# Redesigning a minibinder for a cupin domain-containing protein

Our target was a cupin domain-containing protein.

Target sequence: MEAQDLNIAHHFGGGVYAKETHVKAGQVLVQHKHEHAHLSVLACGTVEVLVGGARSIVAGPACLTIEAGKHHGIRALTDVVWYCIHSTDCTDPQEVDEVLIADGTDAGEMQAIARGLA

Starting binder sequence: NILSQEEALRRIEELIQYQFDEGQEIARRVFEEGRDEEEAIAELERILNESGNRLAARLNPQLAQLVRNVVDVIIRLMIRRIRRAARRYRQQ

This is the structural model for those sequences.
Amino acid sequence: MEAQDLNIAHHFGGGVYAKETHVKAGQVLVQHKHEHAHLSVLACGTVEVLVGGARSIVAGPACLTIEAGKHHGIRALTDVVWYCIHSTDCTDPQEVDEVLIADGTDAGEMQAIARGLA
Amino acid sequence: NILSQEEALRRIEELIQYQFDEGQEIARRVFEEGRDEEEAIAELERILNESGNRLAARLNPQLAQLVRNVVDVIIRLMIRRIRRAARRYRQQ
């Protein structure tokens, strides 16, 4: 039932996973650190992106590379559609986040992301 | 009453520390005392969601949504740690 979250869809094919997320204007999305660099696609809309403490504003359509081991989050400045794209052999939406997430997040890191997106 | 921006940020940072501390203690009990894995996860979800919801009720909608998103991320991290703790308990 995770794929029935109204704001998230999971797509698998050809050894690739795409997590499609819909974010309403004014909302934020905090994401886990991942073990490998991955692509993110801003399909439409405008976001403020926070990666490793650095800030930028990106208007879609745009493609970004997110480095491994970095926390990242976005603040939607408009309604947006965002994709995170990963190479993985996993095809189970219930397991894929666990396969991709880097261990080791601590309270200080999460506090820094929350402060940046507040 | 809705908290000011400055006070909201202090409370969010306190919540995050509290939730990591609670998750670490729950995982410790699983590893050191053999607490049941599924009971520990249910307790974690209850404690973290309840504390998150209490704070979110005092925040403007944007900060409330941030808190709910942060709590969900912490819950998923701590579930991973609890399951790892359970595996380690069984191996000793």

Every structure and binding outcome that follows came from computational prediction rather than from measurement.

## Step 1: Positions 13 and 80

We began with two binder substitutions, Glu13 to Ala and Arg80 to Lys, which together were strongly disfavored by the calculation. Glu13, in helix 1, had contacted target Gln111 and formed a salt bridge with Arg115. Arg80, in helix 3, had paired with target Asp103. The variant could not be placed reliably, and we could blame neither change alone. The starting design remained the parent sequence, our best so far.

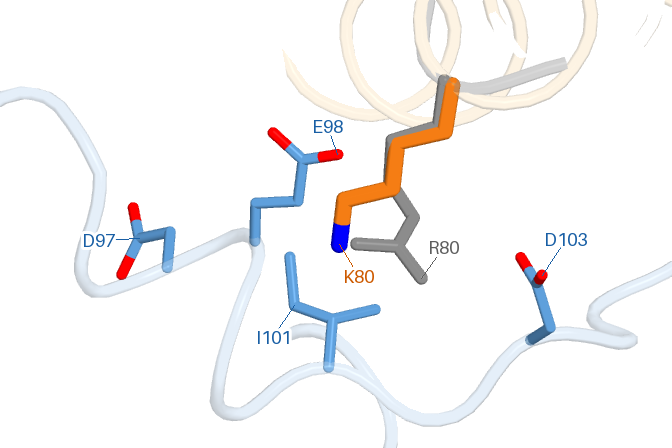
Arg80 to Lys, laid onto the earlier pose near target Asp97, Glu98, Ile101 and Asp103, with the old side chain gray, the new one orange and target residues blue. Dashes in these pictures mark polar contacts in a single prediction; the description keeps to bonds found in a majority of the models.

## Step 2: Position 69

Next came Asn69 to Gln, in helix 3, and the calculation favored it. Asparagine had rested against Leu29 and Val30 on a target strand, hydrogen bonding to the Val30 backbone. Glutamine kept all that and also reached Val28, so its extra methylene probably improved the packing without sacrificing the amide. Gln69 was carried forward.

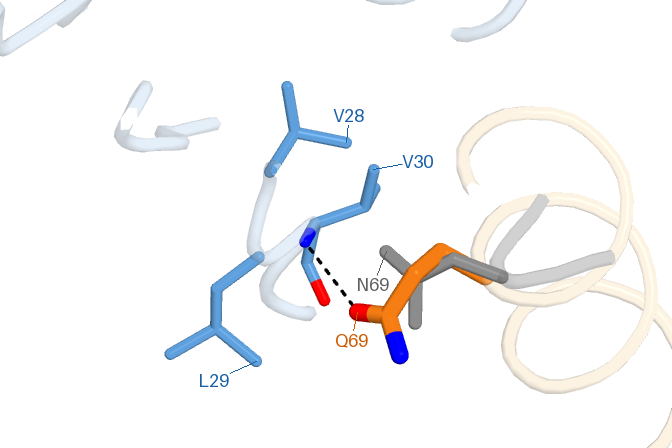
Asn69 to Gln, beside target Val28, Leu29 and Val30.

## Step 3: Positions 13 and 81

Glu13 to His, combined with Arg81 to Val, was heavily disfavored. In the parent sequence, Glu13 had paired with target Arg115, while Arg81 had paired with target Asp103 and hydrogen bonded to the Thr105 backbone. Losing either charge could have mattered, but no trustworthy complex emerged for us to inspect. Both substitutions were dropped.

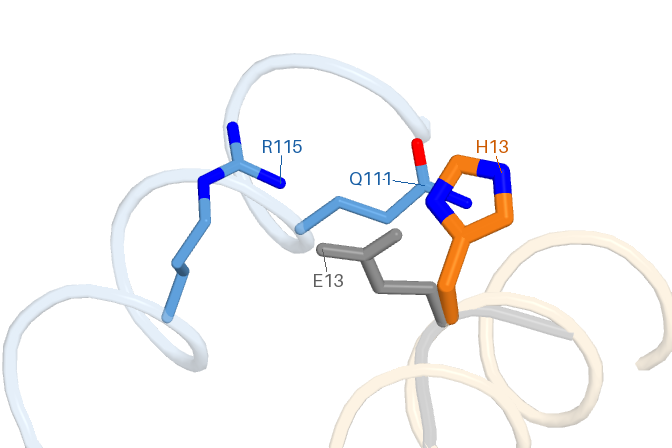
Glu13 to His, overlaid on the earlier pose near target Gln111 and Arg115.

## Step 4: Position 45

Glu45 to Arg, a charge reversal in helix 2, was favored by the calculation. Curiously, neither side chain touched the target consistently. Elsewhere, binder Arg68 gained a salt bridge with target Asp5 and binder Val71 met target Met1, while binder Leu77 left target Thr105. The benefit was presumably indirect, and Arg45 joined the parent sequence.

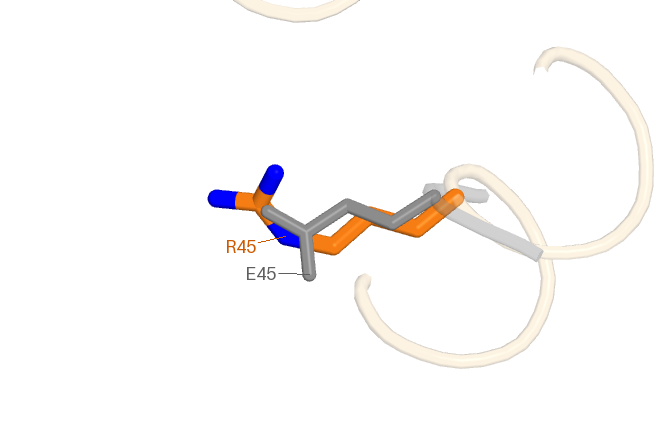
Arg45 in place of Glu45, with no target residue near enough to draw.

## Step 5: Position 83

With Arg83 to Val, in helix 3, the design was disfavored. Arginine had only brushed target Glu98, and valine made no lasting contact. Binder Arg68 and Val71 lost their hold on the target's N-terminus, although Leu77 regained target Thr105. A positive charge near that acidic stretch around Glu98 may have helped even at a distance. Arg83 stayed.

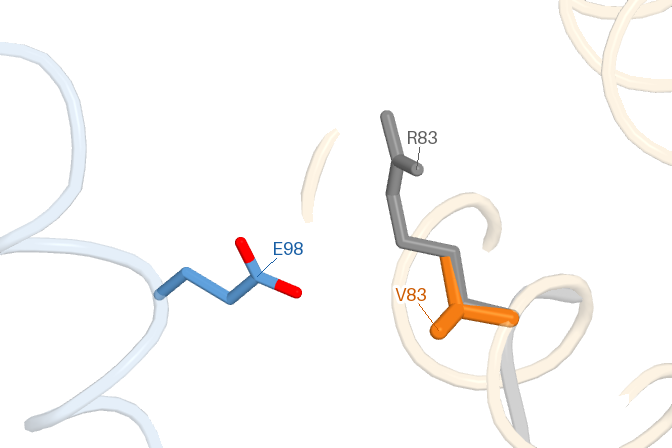
Arg83 to Val, near target Glu98.

## Step 6: Position 9

Leu9 to Ala, in helix 1, was neither favored nor disfavored. Leucine had leaned on target Ala118, which alanine no longer reached, and binder Val71 parted from target Met1. Apparently those contacts contributed little. With no gain, the parent sequence kept Leu9.

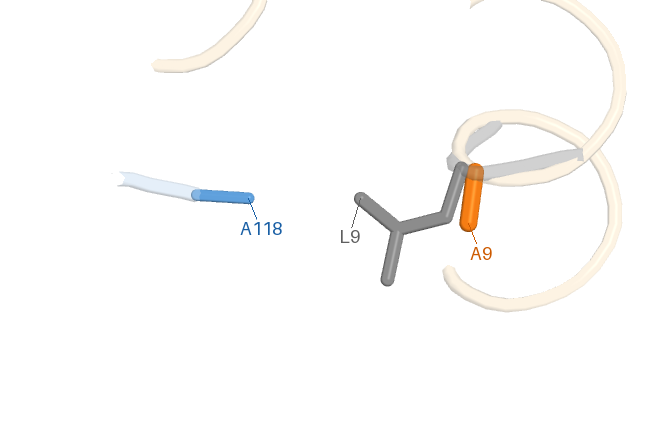
Leu9 to Ala, near target Ala118.

## Step 7: Position 20

Farther along helix 1, Phe20 to Val was strongly disfavored by the calculation. The aromatic ring had spanned target Thr105, Asp106, Ala107 and Met110, whereas valine reached only Ala107. Binder Arg68 and Gln69 also lost contacts. The likely lesson was that a short, branched side chain could not cover this broad patch, and Phe20 remained.

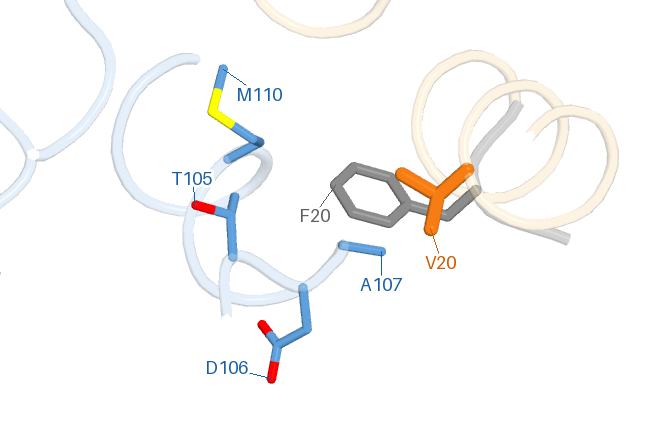
Phe20 to Val, facing target Thr105, Asp106, Ala107 and Met110.

## Step 8: Position 9

What about Leu9 to Tyr? The calculation disfavored it by a wide margin. Tyrosine still touched target Ala118, but binder Leu66 lost target Leu117, and binder Arg68 lost target Met1 and Asp5. Since alanine had been tolerated, excess bulk disturbing the neighboring fit seemed the likeliest explanation. Leucine was retained.

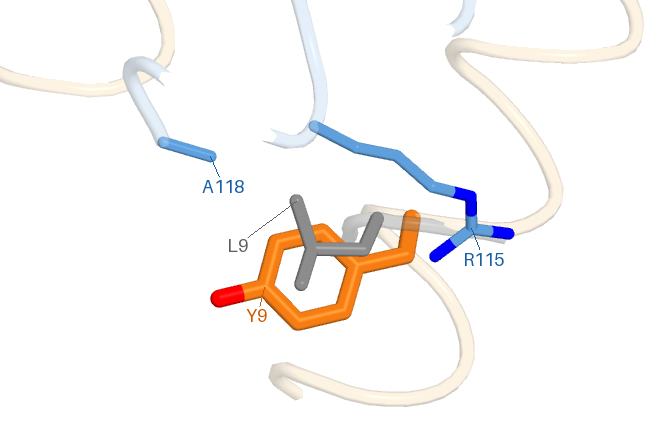
Leu9 to Tyr, beside target Arg115 and Ala118.

## Step 9: Position 39

Glu39 to Ala left the prediction essentially unchanged. This helix 2 position had no persistent target contact before or after, and no contacts shifted elsewhere. Its charge appeared dispensable, and the parent sequence stood.

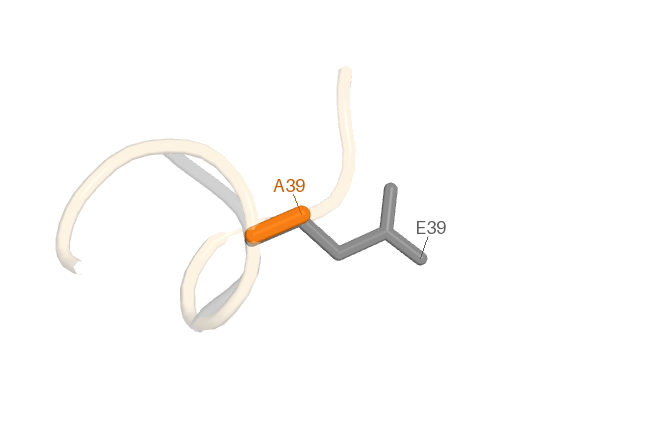
Glu39 to Ala, with no target residue within drawing range.

## Step 10: Position 68

Arg68 to Glu, in helix 3, came out about level with the parent sequence. Arginine had lain against target Met1 and formed a salt bridge with Asp5, while glutamate merely grazed target Glu2. Binder Glu13 gained packing against target Arg115. That was a useful caution: losing the Asp5 bridge probably did not, by itself, explain the earlier setbacks. Arg68 was kept.

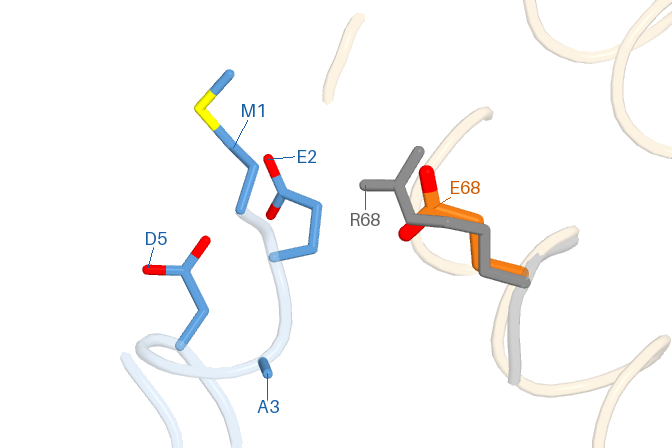
Arg68 to Glu, near target Met1, Glu2, Ala3 and Asp5.

## Step 11: Position 69

Gln69 to Asn, a return to the starting residue, was strongly disfavored. The hydrogen bond to target Val30 survived, but the contact with Val28 vanished, and binder Arg68 and Val71 released the target's N-terminus. We had now seen this exchange in both directions, each suggesting that glutamine's reach mattered. Gln69 stayed.

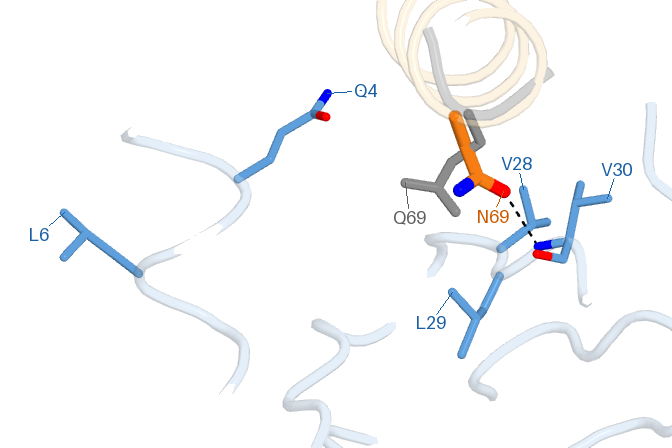
Gln69 to Asn, with target Val28, Leu29 and Val30 among its neighbors.

## Step 12: Position 10

For Arg10 to Glu, in helix 1, the calculation showed no real preference. Neither residue engaged the target steadily. Binder Arg76 and Arg80 gained salt bridges with target Glu2 and Glu98, but binder Asp72 approached the like-charged Glu2, and Val71 lost target Met1. Perhaps these effects canceled out. The substitution was not adopted.

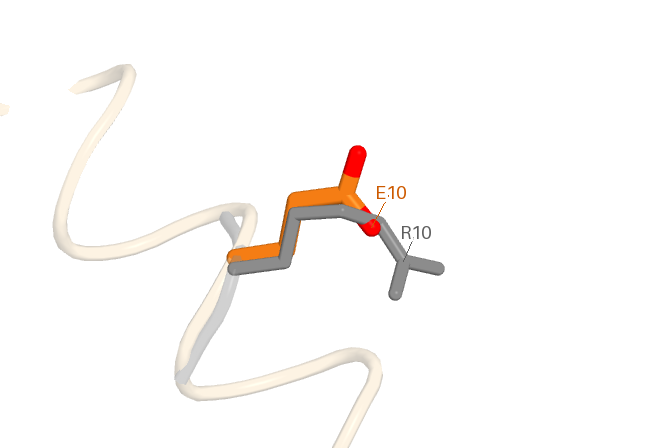
Arg10 to Glu, with no target residue close enough to show.

## Step 13: Positions 49 and 67

Asn49 to Ser and Val67 to Arg were tried together and were sharply disfavored. Asn49, in helix 2, had hydrogen bonded to the backbone of target Met1, which Val67, in helix 3, had lightly touched. Serine may have been too short, or arginine too bulky, but without a dependable pose or separate variants we could not tell. Neither was kept.

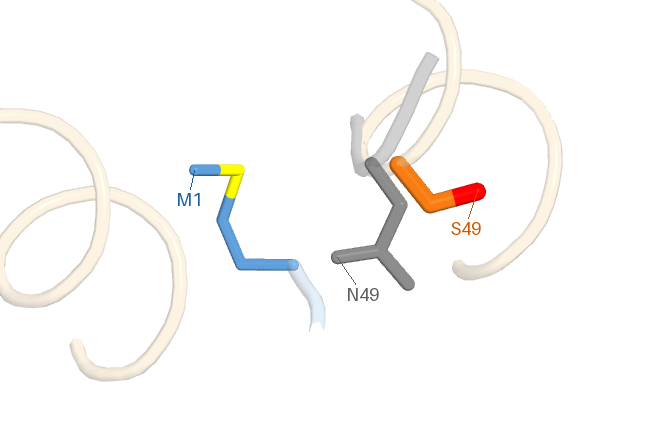
Asn49 to Ser, superimposed on the earlier pose beside target Met1.

## Step 14: Positions 16 and 52

The pairing of Ile16 to Val with Gly52 to Ser was strongly disfavored by the calculation. Ile16 had nestled against Ala107, Met110 and Gln111 on a target helix, and Gly52 had just skimmed target Met1. Reduced hydrophobic packing and crowding at the former glycine were both plausible causes, but the variant's placement was uncertain. The parent sequence carried on.

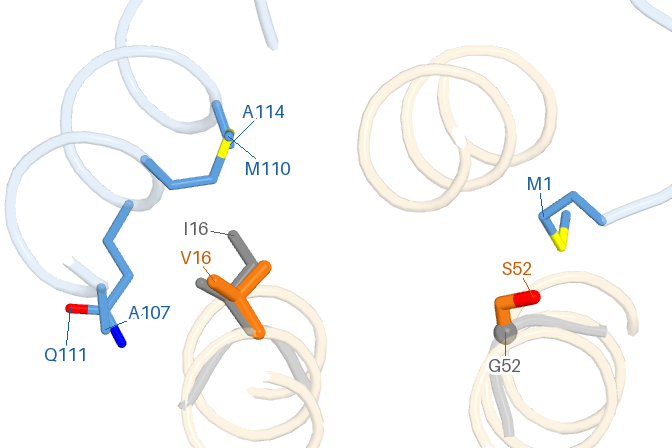
Ile16 to Val and Gly52 to Ser, laid onto the earlier pose near target Met1, Ala107, Met110 and Gln111.

## Step 15: Positions 13 and 65

Glu13 to Ala, this time with Gln65 to Asn, was heavily disfavored. Gln65, in helix 3, had touched target Gln27 and hydrogen bonded to the Val28 backbone, which a shorter amide might have missed. Alanine could not pair with target Arg115. No reliable arrangement was predicted, and both changes were discarded. Suspicion of position 13 grew, though it had never been changed alone.

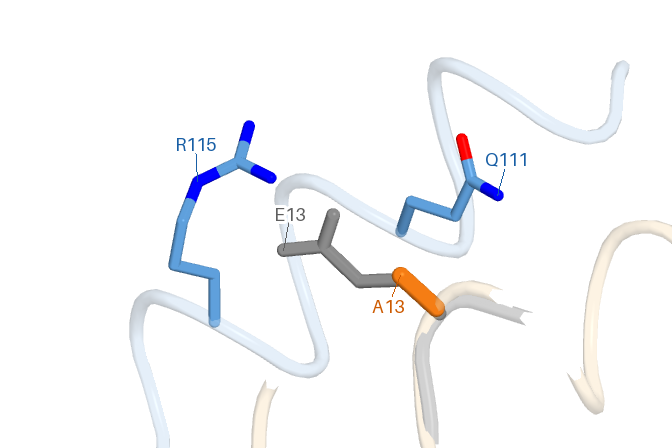
Glu13 to Ala, placed on the earlier pose beside target Gln111 and Arg115.

## Step 16: Position 72

Asp72 to Asn, in helix 3, made little difference to the calculation. A hydrogen bond to target Gln4 gave way to a glancing contact with Ala3. Meanwhile, binder Arg76, Leu77 and Arg80 picked up interactions with target Ile101, Thr105 and Glu98, respectively, possibly compensating. Asp72 remained.

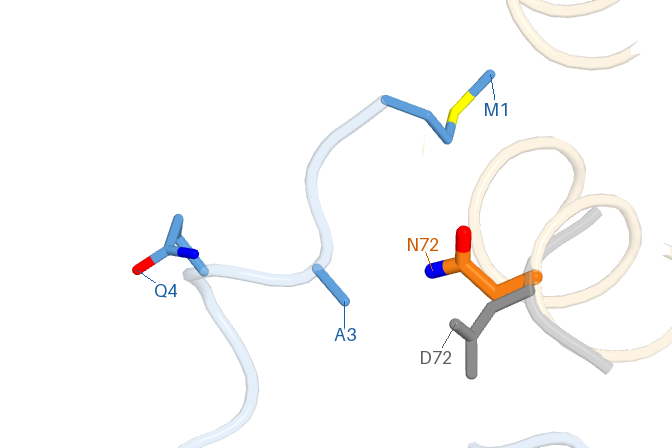
Asp72 to Asn, near target Met1, Ala3 and Gln4.

## Step 17: Position 53

In helix 2, Asn53 to Arg was neither favored nor disfavored. Asparagine had scarcely reached target Met1, and arginine found no stable partner, so there seemed little to lose or gain. The parent sequence was unchanged.

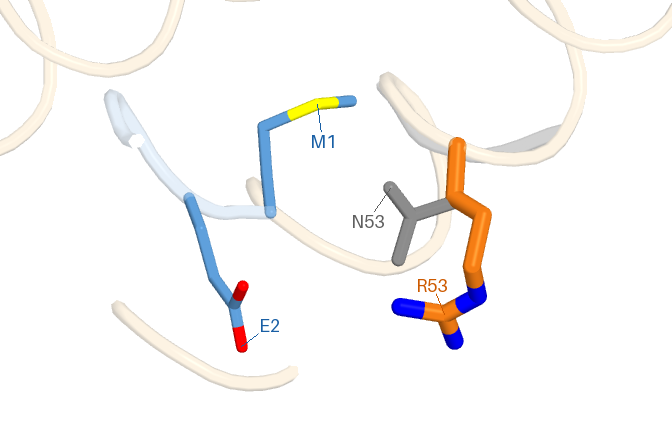
Asn53 to Arg, near target Met1 and Glu2.

## Step 18: Position 74

Then came Ile74 to Lys, which the calculation strongly disfavored. This helix 3 isoleucine had sat against target Met110, as had binder Ile16, Phe20, Val70 and Val73. The variant yielded no convincing pose, probably because burying a charge in that hydrophobic cluster was costly. Ile74 stayed.

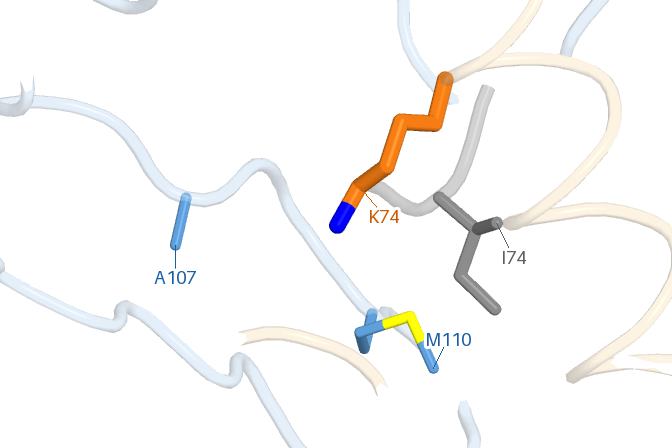
Ile74 to Lys, near target Ala107 and Met110.

## Step 19: Positions 13 and 80

Glu13 to Asp, together with Arg80 to Lys, was favored by the calculation. Asp13 preserved the contacts with target Gln111 and the salt bridge with Arg115. Lys80 kept the hydrogen bonds to the backbone of target Glu98 and Ile101, and traded the Asp103 salt bridge for packing against Glu98 and Asp103. Binder Arg81 also settled against Asp103.

Both substitutions were kept, and neither could claim the credit alone. Still, Lys80 had also appeared in step 1, on an earlier parent sequence, which pointed to Ala13 as the likelier problem there.

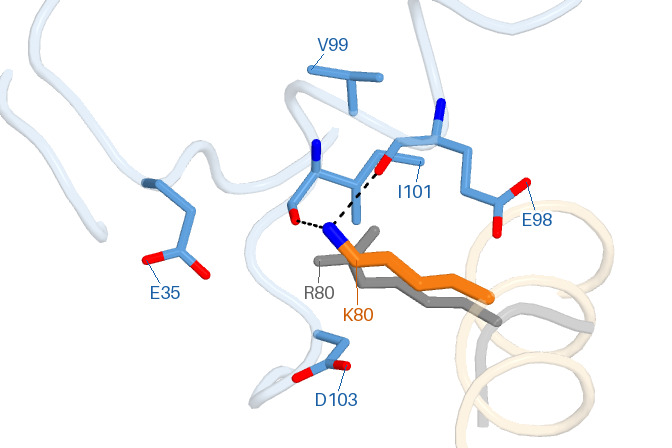
Arg80 to Lys, among target Glu35, Glu98, Val99, Ile101 and Asp103.

## What this target wants from a binder

The best design combined Asp13, Arg45, Gln69 and Lys80, and the calculation favored it strongly over the start.

Final binder sequence: NILSQEEALRRIDELIQYQFDEGQEIARRVFEEGRDEEEAIAELRRILNESGNRLAARLNPQLAQLVRQVVDVIIRLMIKRIRRAARRYRQQ

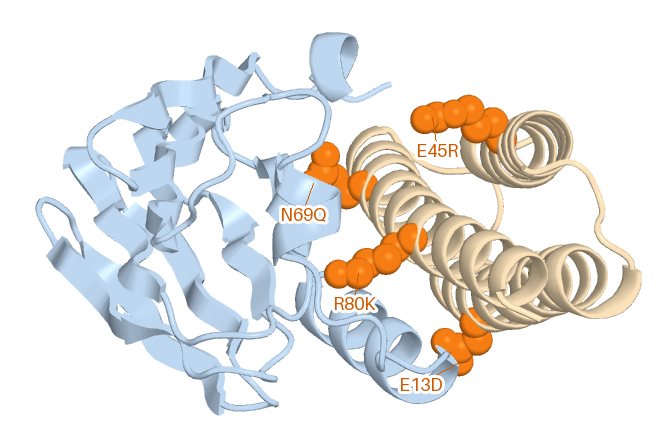
The final complex, with the target pale blue, the binder pale orange and side chains that differ from the start as orange spheres.

So what did the predictions favor? First, substantial hydrophobic side chains against the target helix bearing Met110. Binder Phe20 and Ile74 gave the clearest evidence, with Ile16, Leu66, Val70 and Val73 completing that surface.

Second, they favored amides long enough to engage the target's Val28 to Val30 strand, clearly at binder position 69 and possibly at 65.

Third, they appeared to favor complementary charges: an acid at binder position 13 facing target Arg115, and basic residues at 80, 81, 83 and 84 near target Glu98 and Asp103, although much of that evidence came from paired substitutions or contacts alone. Binder Arg45 helped without any steady contact of its own.

The changes tried at binder positions 10, 39, 53, 68 and 72 were tolerated. The ones to avoid, by these predictions, were shrinking Phe20, shortening Gln69, putting a charge at 74, placing a bulky ring at 9 and, less severely, trading Arg83 for valine.